Student: The target is a bacterial DUF2442 domain-containing protein: MNTDIKTIKALPDFKLQVELADGSRGVFDLRPHLGHPGMAALTDPAYFSRVTVLLGAATWPGGEDIAPETLAAQLQSLQVA

The starting binder is an antibody Fv: VH: QVQLVESGGGLVKPGGSLRLSCVSSGFTFNDFFLSWVRQAPGGGLEWVANIGMDGGEAYYVDSVKGRFTSSRDNTKNSLFLQLNSLRAEDTGIYYCTRGETPFENWGQGTLVTVSS VL: DVVLTQSPLSLPVILGQPASISCRSSQSLLHKNGNYYLNWFQQRPGQSPRRLIYKASNRASGVPERFSGSGSGTDFTLEISRVEAEDVGIYYCMQLLHEPITFGQGTKVEIK

Modelled complex:
């Protein structure tokens, strides 16, 4: 499985909508990870929304990132109506 | 009214173990990351561990990695810290804390003494 | 690790007079979101720490207006505009931008 992120979008409640390079799609919940000492700023919703993709990983302007393997392993399937 | 109450401290010999508890009330427990901070006899404060919101992951200061394990039981509004392989330098008052901005509310602390 | 250096370490004060405590960080505490991740705590004798200031300048709920925080980058100040007897205790700064979270060594405030 290619864990590189193709597209990413911030959702409410510290969630990320993600499409991987292999076409799989899902939602990643960041809340369990917000205790990480380097991620204090991500509790600000305006800043959280500035997520982008850099080198296949979810990344924020202040240098925060989520390991692609971690995100892919915890990605919850997107249920399309 | 936010309350945090630590317990489980005591006197233990080096190499021993203790399990600390923090029971909380007055807030929606699942919505906060939680922290352990300890205070040495000389007054210095050291961050020990964080645990993420809801069913979160734990993060530790390097000096306790592999020896301490933090966990939470969201159904009982409880935070735990398992202290293993204790050393004299682990002696101190252990506080639990929470906040929408970190470290807003602190418990009263529980004393851990590691001595021969 | 980010080192926070407080000055002075011991601060005798006079009731009704202003008091000031400095906290200097070995690295910038400015985040890309425009905030400074520096908190101030007060610990009265026999009590647990109490948060006074967060994000360098925001007064925590229930904290008297005589307490204020300022600063930017690496240099931060806690001010008490008019010292009261209840302000005796130890004051700590803390940074939470850089891993690991670190505290200053404390400033003991006591009445002359």
């Amino acid at each position: 499985m290619n864990t590189d992120i193709k597209t990413i979008k911030a959702l409410p409640d510290f969630k990320l909508q993600v499409e991987l390079a292999d076409g799989s799609r899902g939602v990643f919940d960041l809340r369990p990870h917000l205790g990480h000492p380097g991620m204090a700023a991500l509790t600000d919703p305006a800043y959280f929304s500035r997520v982008t993709v850099l080198l296949g990983a979810a990344t924020w302007p202040g240098g925060e990132d989520i390991a692609p393997e971690t995100l892919a392993a915890q990605l919850q399937s997107l249920q399309v109506a | 009214q936010v309350q945090l109450v630590e317990s489980g401290g005591g006197l233990v010999k080096p190499g021993g173990s203790l399990r600390l508890s923090c029971v909380s009330s007055g807030f929606t427990f699942n919505d906060f990351f939680l922290s352990w901070v300890r205070q040495a006899p000389g007054g210095g404060l050291e961050w020990v561990a964080n645990i993420g919101m809801d069913g979160g992951e734990a993060y530790y200061v390097d000096s306790v990695k592999g020896r301490f394990t933090s966990s939470r039981d969201n159904t009982k509004n409880s935070l735990f810290l398992q202290l293993n392989s204790l050393r004299a330098e682990d002696t101190g008052i252990y506080y639990c804390t929470r906040g929408e901005t970190p470290f807003e509310n602190w418990g009263q602390g529980t004393l851990v003494t590691v001595s021969s | 690790d980010v080192v926070l250096t407080q000055s002075p370490l011991s601060l005798p004060v006079i009731l009704g007079q202003p008091a000031s405590i400095s906290c200097r960080s070995s690295q910038s505490l400015l985040h890309k979101n425009g905030n400074y991740y520096l908190n101030w705590f007060q610990q009265r004798p026999g009590q647990s720490p109490r948060r006074l200031i967060y994000k360098a300048s925001n007064r925590a709920s229930g904290v008297p207006e005589r307490f204020s925080g300022s600063g930017s980058g690496t240099d931060f100040t806690l001010e008490i505009s008019r010292v009261e007897a209840e302000d005796v205790g130890i004051y700590y700064c803390m940074q939470l931008l850089h891993e690991p979270i670190t505290f200053g060594q404390g400033t003991k405030v006591e009445i002359k």

Where do they meet?

Tutor: VH covers the target's Arg31 through Gly35, both chains meet at Pro37, and VL reaches Ala40, Ala41, Tyr47 and the loop from Pro61 to Glu64. Binder residues carry VH or VL, the rest are the target's, and numbering is sequential along each chain. All structures and effects here are computed predictions, judged at the interface, rather than measurements.

Student: The first variant combines VH Gly52Asn, VL Asn33Gln and VL Glu99Asp. VH Gly52 grazes Arg31, Pro32 and Gly35, VL Asn33 rests on Tyr47, and VL Glu99 on Pro37. What happens?

Tutor: The modelled interaction gets far weaker than in the parent, the best design so far, which stays. No reliable pose emerges, and this variant cannot tell us which change is responsible.

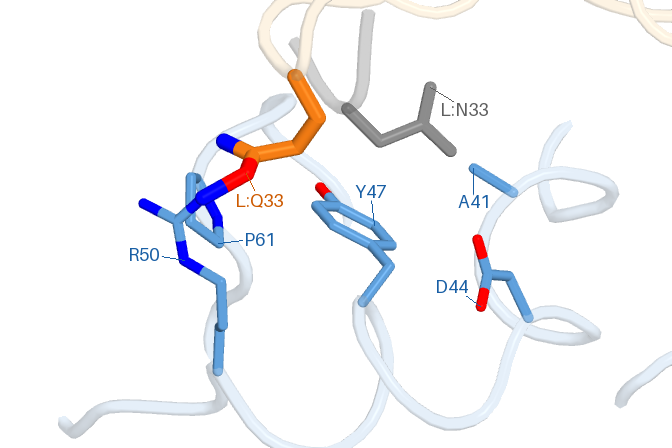
VL Asn33Gln, with the old side chain gray, the new one orange, and target residues including Ala41, Tyr47 and Pro61 blue. Throughout, dashed lines are the polar contacts of just the one model drawn; some don't hold up in repeat predictions, and the text doesn't count them.

Student: What about VH Gly56His, where the glycine just brushes Pro32?

Tutor: The modelled interaction is about the same, so the parent stays. The histidine finds no steady partner. VH Phe33 takes over contact with Leu34 from VH Met53, which also loses its backbone hydrogen bond to Arg31.

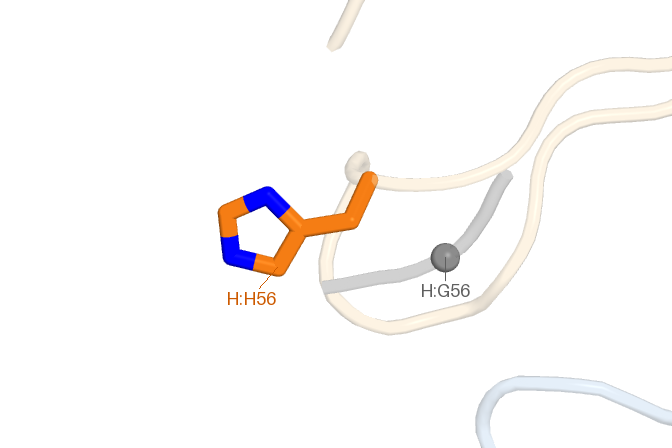
VH Gly56His, with the old binder laid onto the new pose and no target residue close enough to draw.

Student: And VL Asn33His with VL Leu96His? The asparagine lies against Tyr47, the leucine against Ala40.

Tutor: That pair weakens the modelled interaction and is dropped. VL His33 still meets Tyr47, but VL His96 only skims Pro37 and Ala40. A polar ring may suit this nonpolar patch less than leucine, though either change could be the cause.

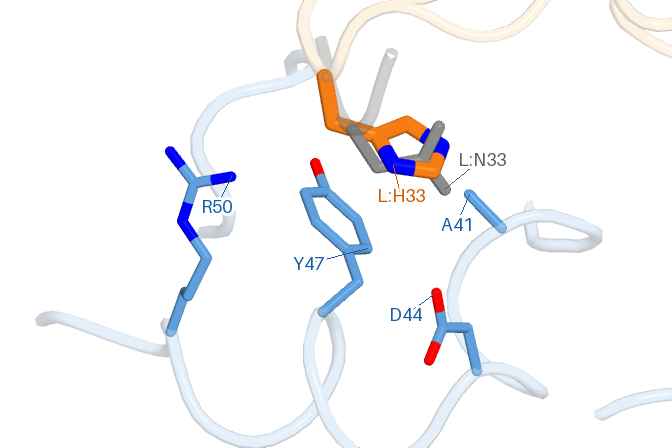
VL Asn33His beside target Ala41, Asp44, Tyr47 and Arg50.

Student: VL Glu99 leans on Pro37. What does VL Glu99Leu do?

Tutor: It makes the modelled interaction far weaker and is not kept. Leucine looks like a natural partner for proline, yet no dependable pose remains. The acidic group may matter, although the contacts do not show why.

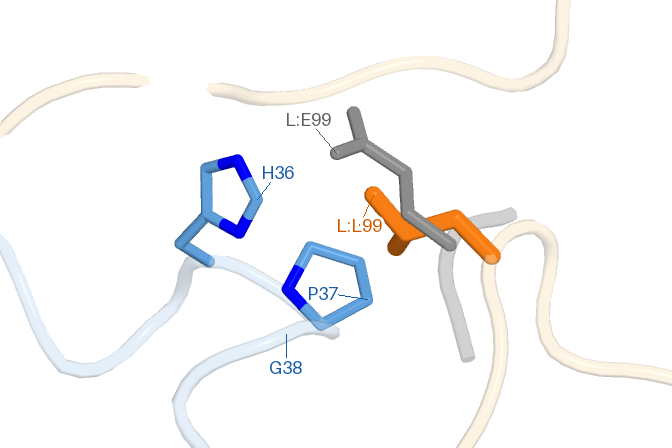
VL Glu99Leu beside target His36, Pro37 and Gly38.

Student: VH Asp54 lies against Arg31 and forms a salt bridge with it, but sits near the like-charged Asp29. How does VH Asp54Trp fare?

Tutor: The modelled interaction gets weaker, so aspartate stays. Tryptophan still touches Arg31 but cannot pair with its charge. Here the salt bridge seems worth more than added bulk or relief from Asp29.

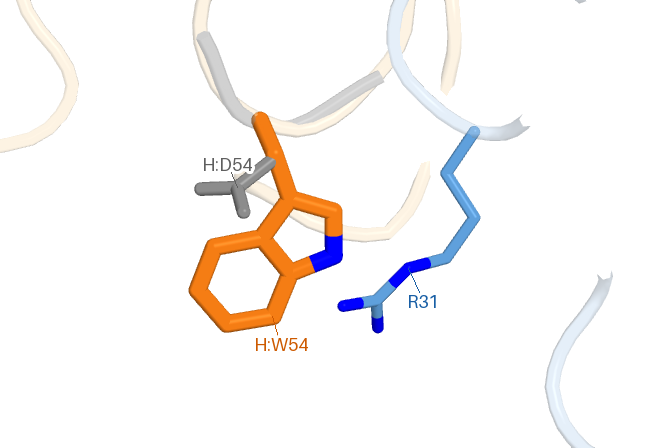
VH Asp54Trp beside target Arg31.

Student: What of VL Glu99Asp alone, at the Pro37 contact?

Tutor: The modelled interaction gets stronger, and this variant becomes the parent. Aspartate keeps the same contact, so perhaps the shorter acid fits more easily while preserving the charge. The first variant's loss therefore probably involves its other changes.

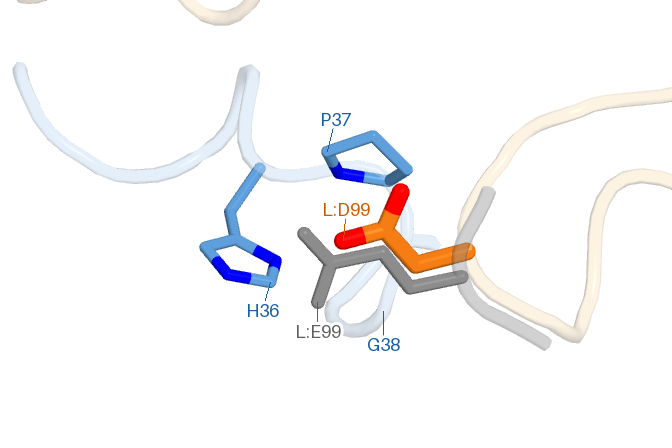
VL Glu99Asp beside target His36, Pro37 and Gly38.

Student: VL Tyr37 sits against Ala41. What follows from VL Tyr37Ile?

Tutor: A far weaker modelled interaction, with no trustworthy pose, so tyrosine stays. A shorter, branched side chain may be unable to reach the small alanine as the ring does.

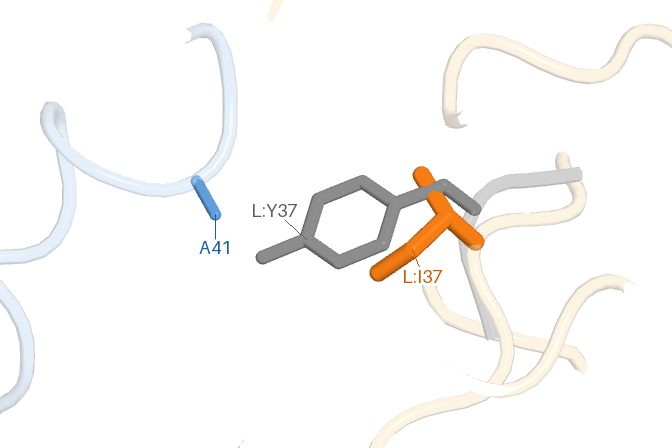
VL Tyr37Ile beside target Ala41.

Student: VH Met53 touches Arg31 and Leu34, and shares a backbone hydrogen bond with Arg31. And VH Met53Asp?

Tutor: The modelled interaction holds about level, and the parent stays. Aspartate forms a salt bridge with Arg31, VH Asp31 gains a backbone hydrogen bond to it, and VH Phe32 reaches Phe14 and Arg31. These gains may simply offset the methionine's lost contacts.

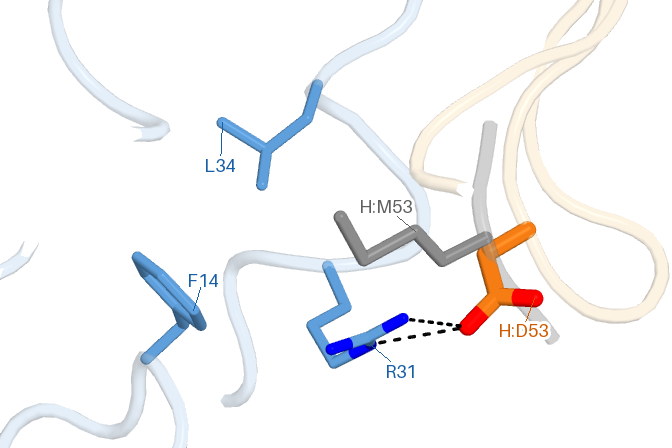
VH Met53Asp beside target Phe14, Arg31 and Leu34.

Student: VH Asn50 lies against Gly35 and hydrogen-bonds to its backbone. How about VH Asn50Asp?

Tutor: The modelled interaction becomes far weaker, without a settled pose, and the change is dropped. Asparagine can donate a hydrogen bond to a backbone carbonyl. Aspartate cannot, and it probably buries an unpaired charge.

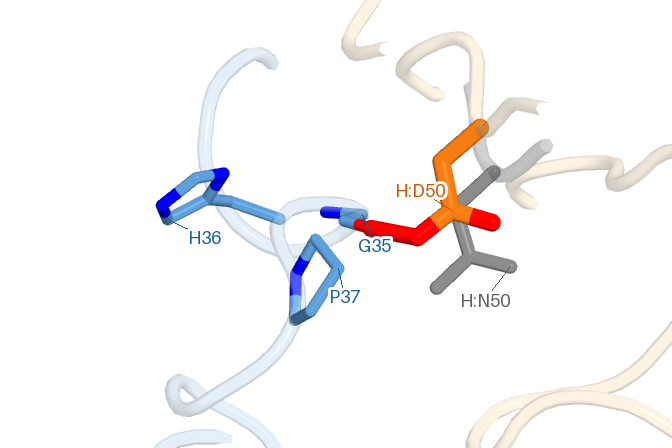
VH Asn50Asp beside target Gly35, His36 and Pro37.

Student: What does VL Asn33Gly do, where the asparagine meets Tyr47?

Tutor: It weakens the modelled interaction, so asparagine stays. Glycine only grazes Tyr47 and Arg50, and packing is lost between VH Glu57 and His33 and between VL Ile101 and Pro37. A new salt bridge from VL Lys55 to Asp44 apparently cannot compensate.

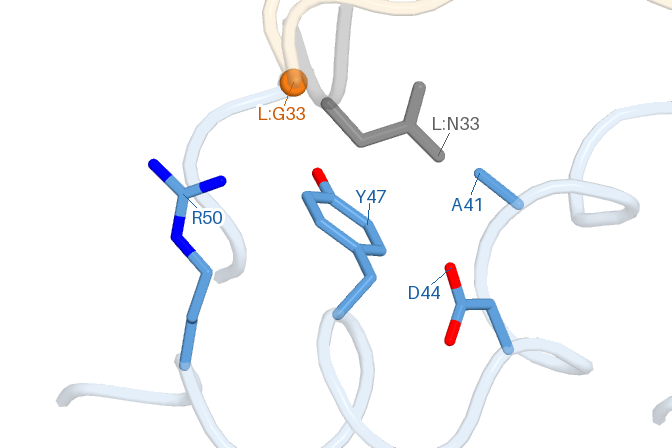
VL Asn33Gly beside target Ala41, Asp44, Tyr47 and Arg50.

Student: And VH Gly52Asp with VL Asp99Lys? The glycine skims Arg31, Pro32 and Gly35, and VL Asp99 rests on Pro37.

Tutor: Together they leave the modelled interaction far weaker, with no reliable pose, and neither is kept. Crowding at VH position 52 and charge reversal at VL position 99 are both plausible causes.

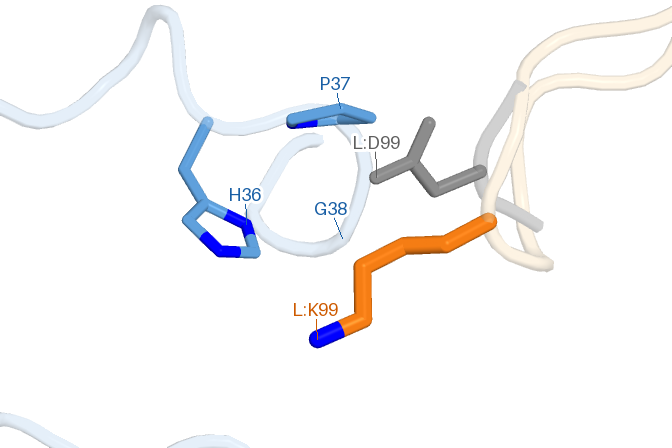
VL Asp99Lys beside target His36, Pro37 and Gly38.

Student: Next come VH Phe29Ala, VL His31Lys and VL Ala60Asp. Only the histidine has steady contacts, touching Ala41 and Tyr47 and hydrogen-bonding to Glu64. What is the result?

Tutor: The modelled interaction is far weaker and the pose uncertain, so the parent stays. Lysine might suit Glu64 yet miss the ring's packing. Removing VH Phe29 could also unsettle its loop, and the effects cannot be separated.

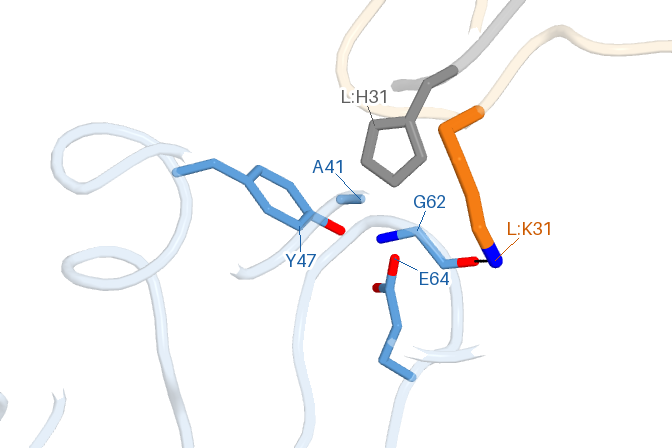
VL His31Lys beside target Ala41, Tyr47, Gly62 and Glu64.

Student: What about VH Glu57Val with VL Lys32Ile? The glutamate touches His33 and shares a backbone hydrogen bond with Pro32, while the lysine lies along Pro61 and Gly62.

Tutor: The modelled interaction gets stronger, and both changes join the parent. Valine keeps the backbone bond and settles against Pro32, while isoleucine meets Tyr47 and Pro61. Compact nonpolar side chains plausibly suit these rings, though neither change earns the credit alone.

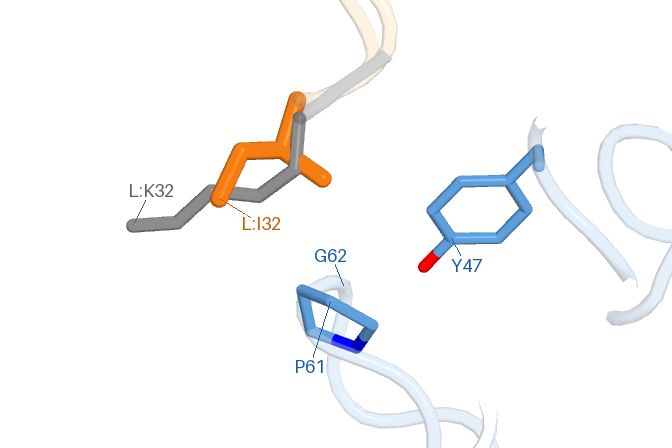
VL Lys32Ile beside target Tyr47, Pro61 and Gly62.

Student: And VH Met53Asp, VH Gly56Ser and VL Tyr36Asn together? The methionine contacts Arg31 and Leu34, the glycine brushes Pro32, and the tyrosine has no steady partner.

Tutor: They strengthen the modelled interaction, and all are carried forward. VH Asp53 forms a salt bridge with Arg31, and VH Phe32 gains Phe14, Arg31 and Leu34. VH Asp54 no longer sits near Asp29, while VH Asp31 loses a salt bridge to Arg31 and VH Val57 its backbone bond. The serine still only brushes Pro32, and the asparagine has no steady contact. Since VH Met53Asp alone makes little difference in an earlier parent, the contacts do not fully explain the gain.

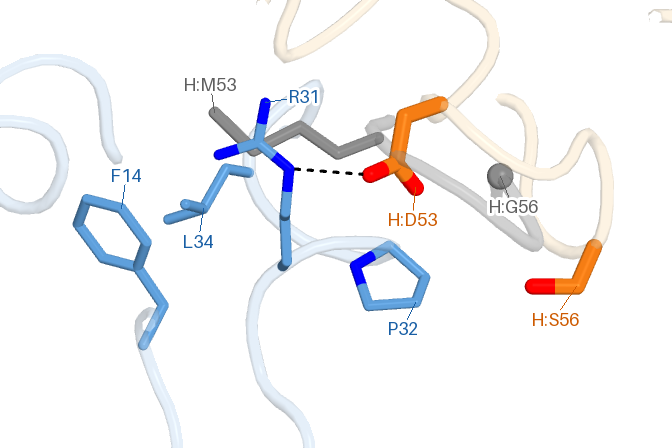
VH Met53Asp and VH Gly56Ser beside target Phe14, Arg31, Pro32 and Leu34.

Student: How do VH Asp31Thr, VH Phe32Ile and VH Phe33Leu fare? VH Asp31 has a backbone hydrogen bond to Arg31, VH Phe32 touches Phe14, Arg31, Leu34 and Thr43, and VH Phe33 covers Gly35.

Tutor: The modelled interaction gets weaker, so none is kept. Threonine loses contact, isoleucine retains only Phe14 and Leu34, and leucine hardly reaches Gly35. VH Asn30 also loses its backbone bond to Arg31. The smaller side chains probably cover this surface less well than the rings.

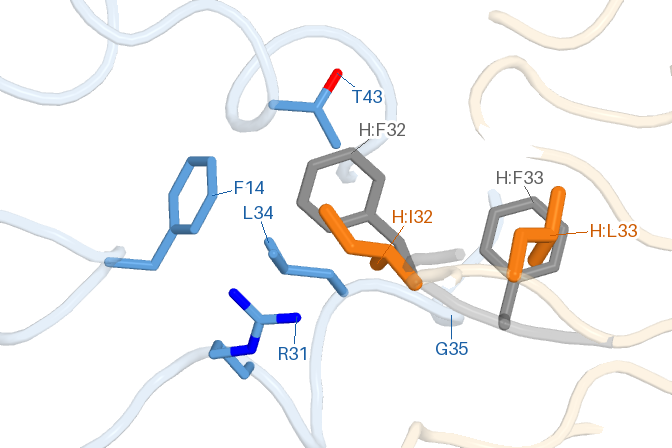
VH Phe32Ile and VH Phe33Leu beside target Phe14, Arg31, Leu34, Gly35 and Thr43.

Student: And VH Phe32Tyr with VL Ile32Gly? The phenylalanine occupies that same patch, and the isoleucine meets Tyr47 and Pro61.

Tutor: The modelled interaction is far weaker, and the parent stays. Neither new residue holds a steady contact, and VL Ile101 leaves Pro37, though VH Phe33 gains Leu34 and VL Leu96 gains Ala40. The hydroxyl may not fit the largely nonpolar patch, and glycine has no side chain to pack, so either could contribute.

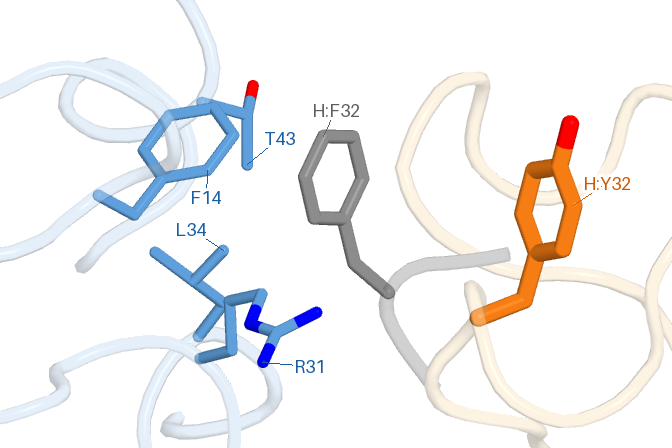
VH Phe32Tyr beside target Phe14, Arg31, Leu34 and Thr43.

Student: Which design comes out best?

Tutor: The one carrying VH Met53Asp, VH Gly56Ser, VH Glu57Val, VL Lys32Ile, VL Tyr36Asn and VL Glu99Asp. Its modelled interaction is far stronger than at the start, and its interface is confidently predicted. Its sequence is: VH: QVQLVESGGGLVKPGGSLRLSCVSSGFTFNDFFLSWVRQAPGGGLEWVANIGDDGSVAYYVDSVKGRFTSSRDNTKNSLFLQLNSLRAEDTGIYYCTRGETPFENWGQGTLVTVSS VL: DVVLTQSPLSLPVILGQPASISCRSSQSLLHINGNNYLNWFQQRPGQSPRRLIYKASNRASGVPERFSGSGSGTDFTLEISRVEAEDVGIYYCMQLLHDPITFGQGTKVEIK

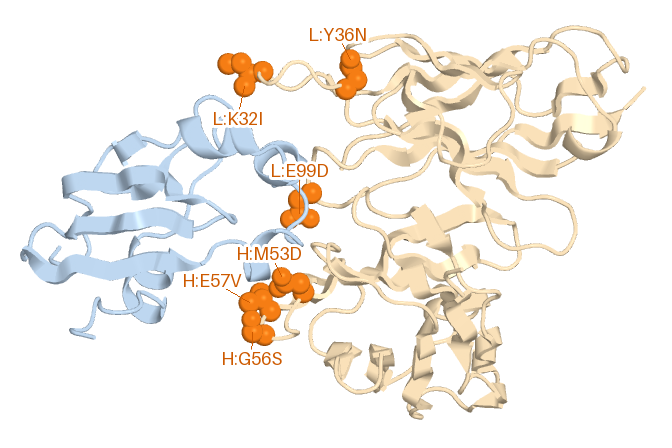
The whole final complex, with the target pale blue, the binder pale orange, and side chains that differ from the start as orange spheres.

Student: So what does this target want from a binder?

Tutor: The predictions favor a close fit around Gly35 to Pro37: a hydrogen-bond donor at VH Asn50, aromatic rings at VH Phe33, VH Trp47 and VH Tyr59, nonpolar VL Ile101, and a short acid at VL Asp99. On one flank they favor an acid paired with Arg31 and VH Phe32 against Phe14 and Leu34. On the other, VL His31 bonds to Glu64, VL Tyr37 covers Ala41, and VL Ile32 and VL Asn33 lie against Tyr47.

They argue against an acid at VH position 50, tryptophan at VH 54, leucine at VL 99, isoleucine at VL 37 and glycine at VL 33. Enlarging VH Gly52 or replacing VH Phe32 or VL His31 also looks unfavorable, though that evidence comes only from combined changes.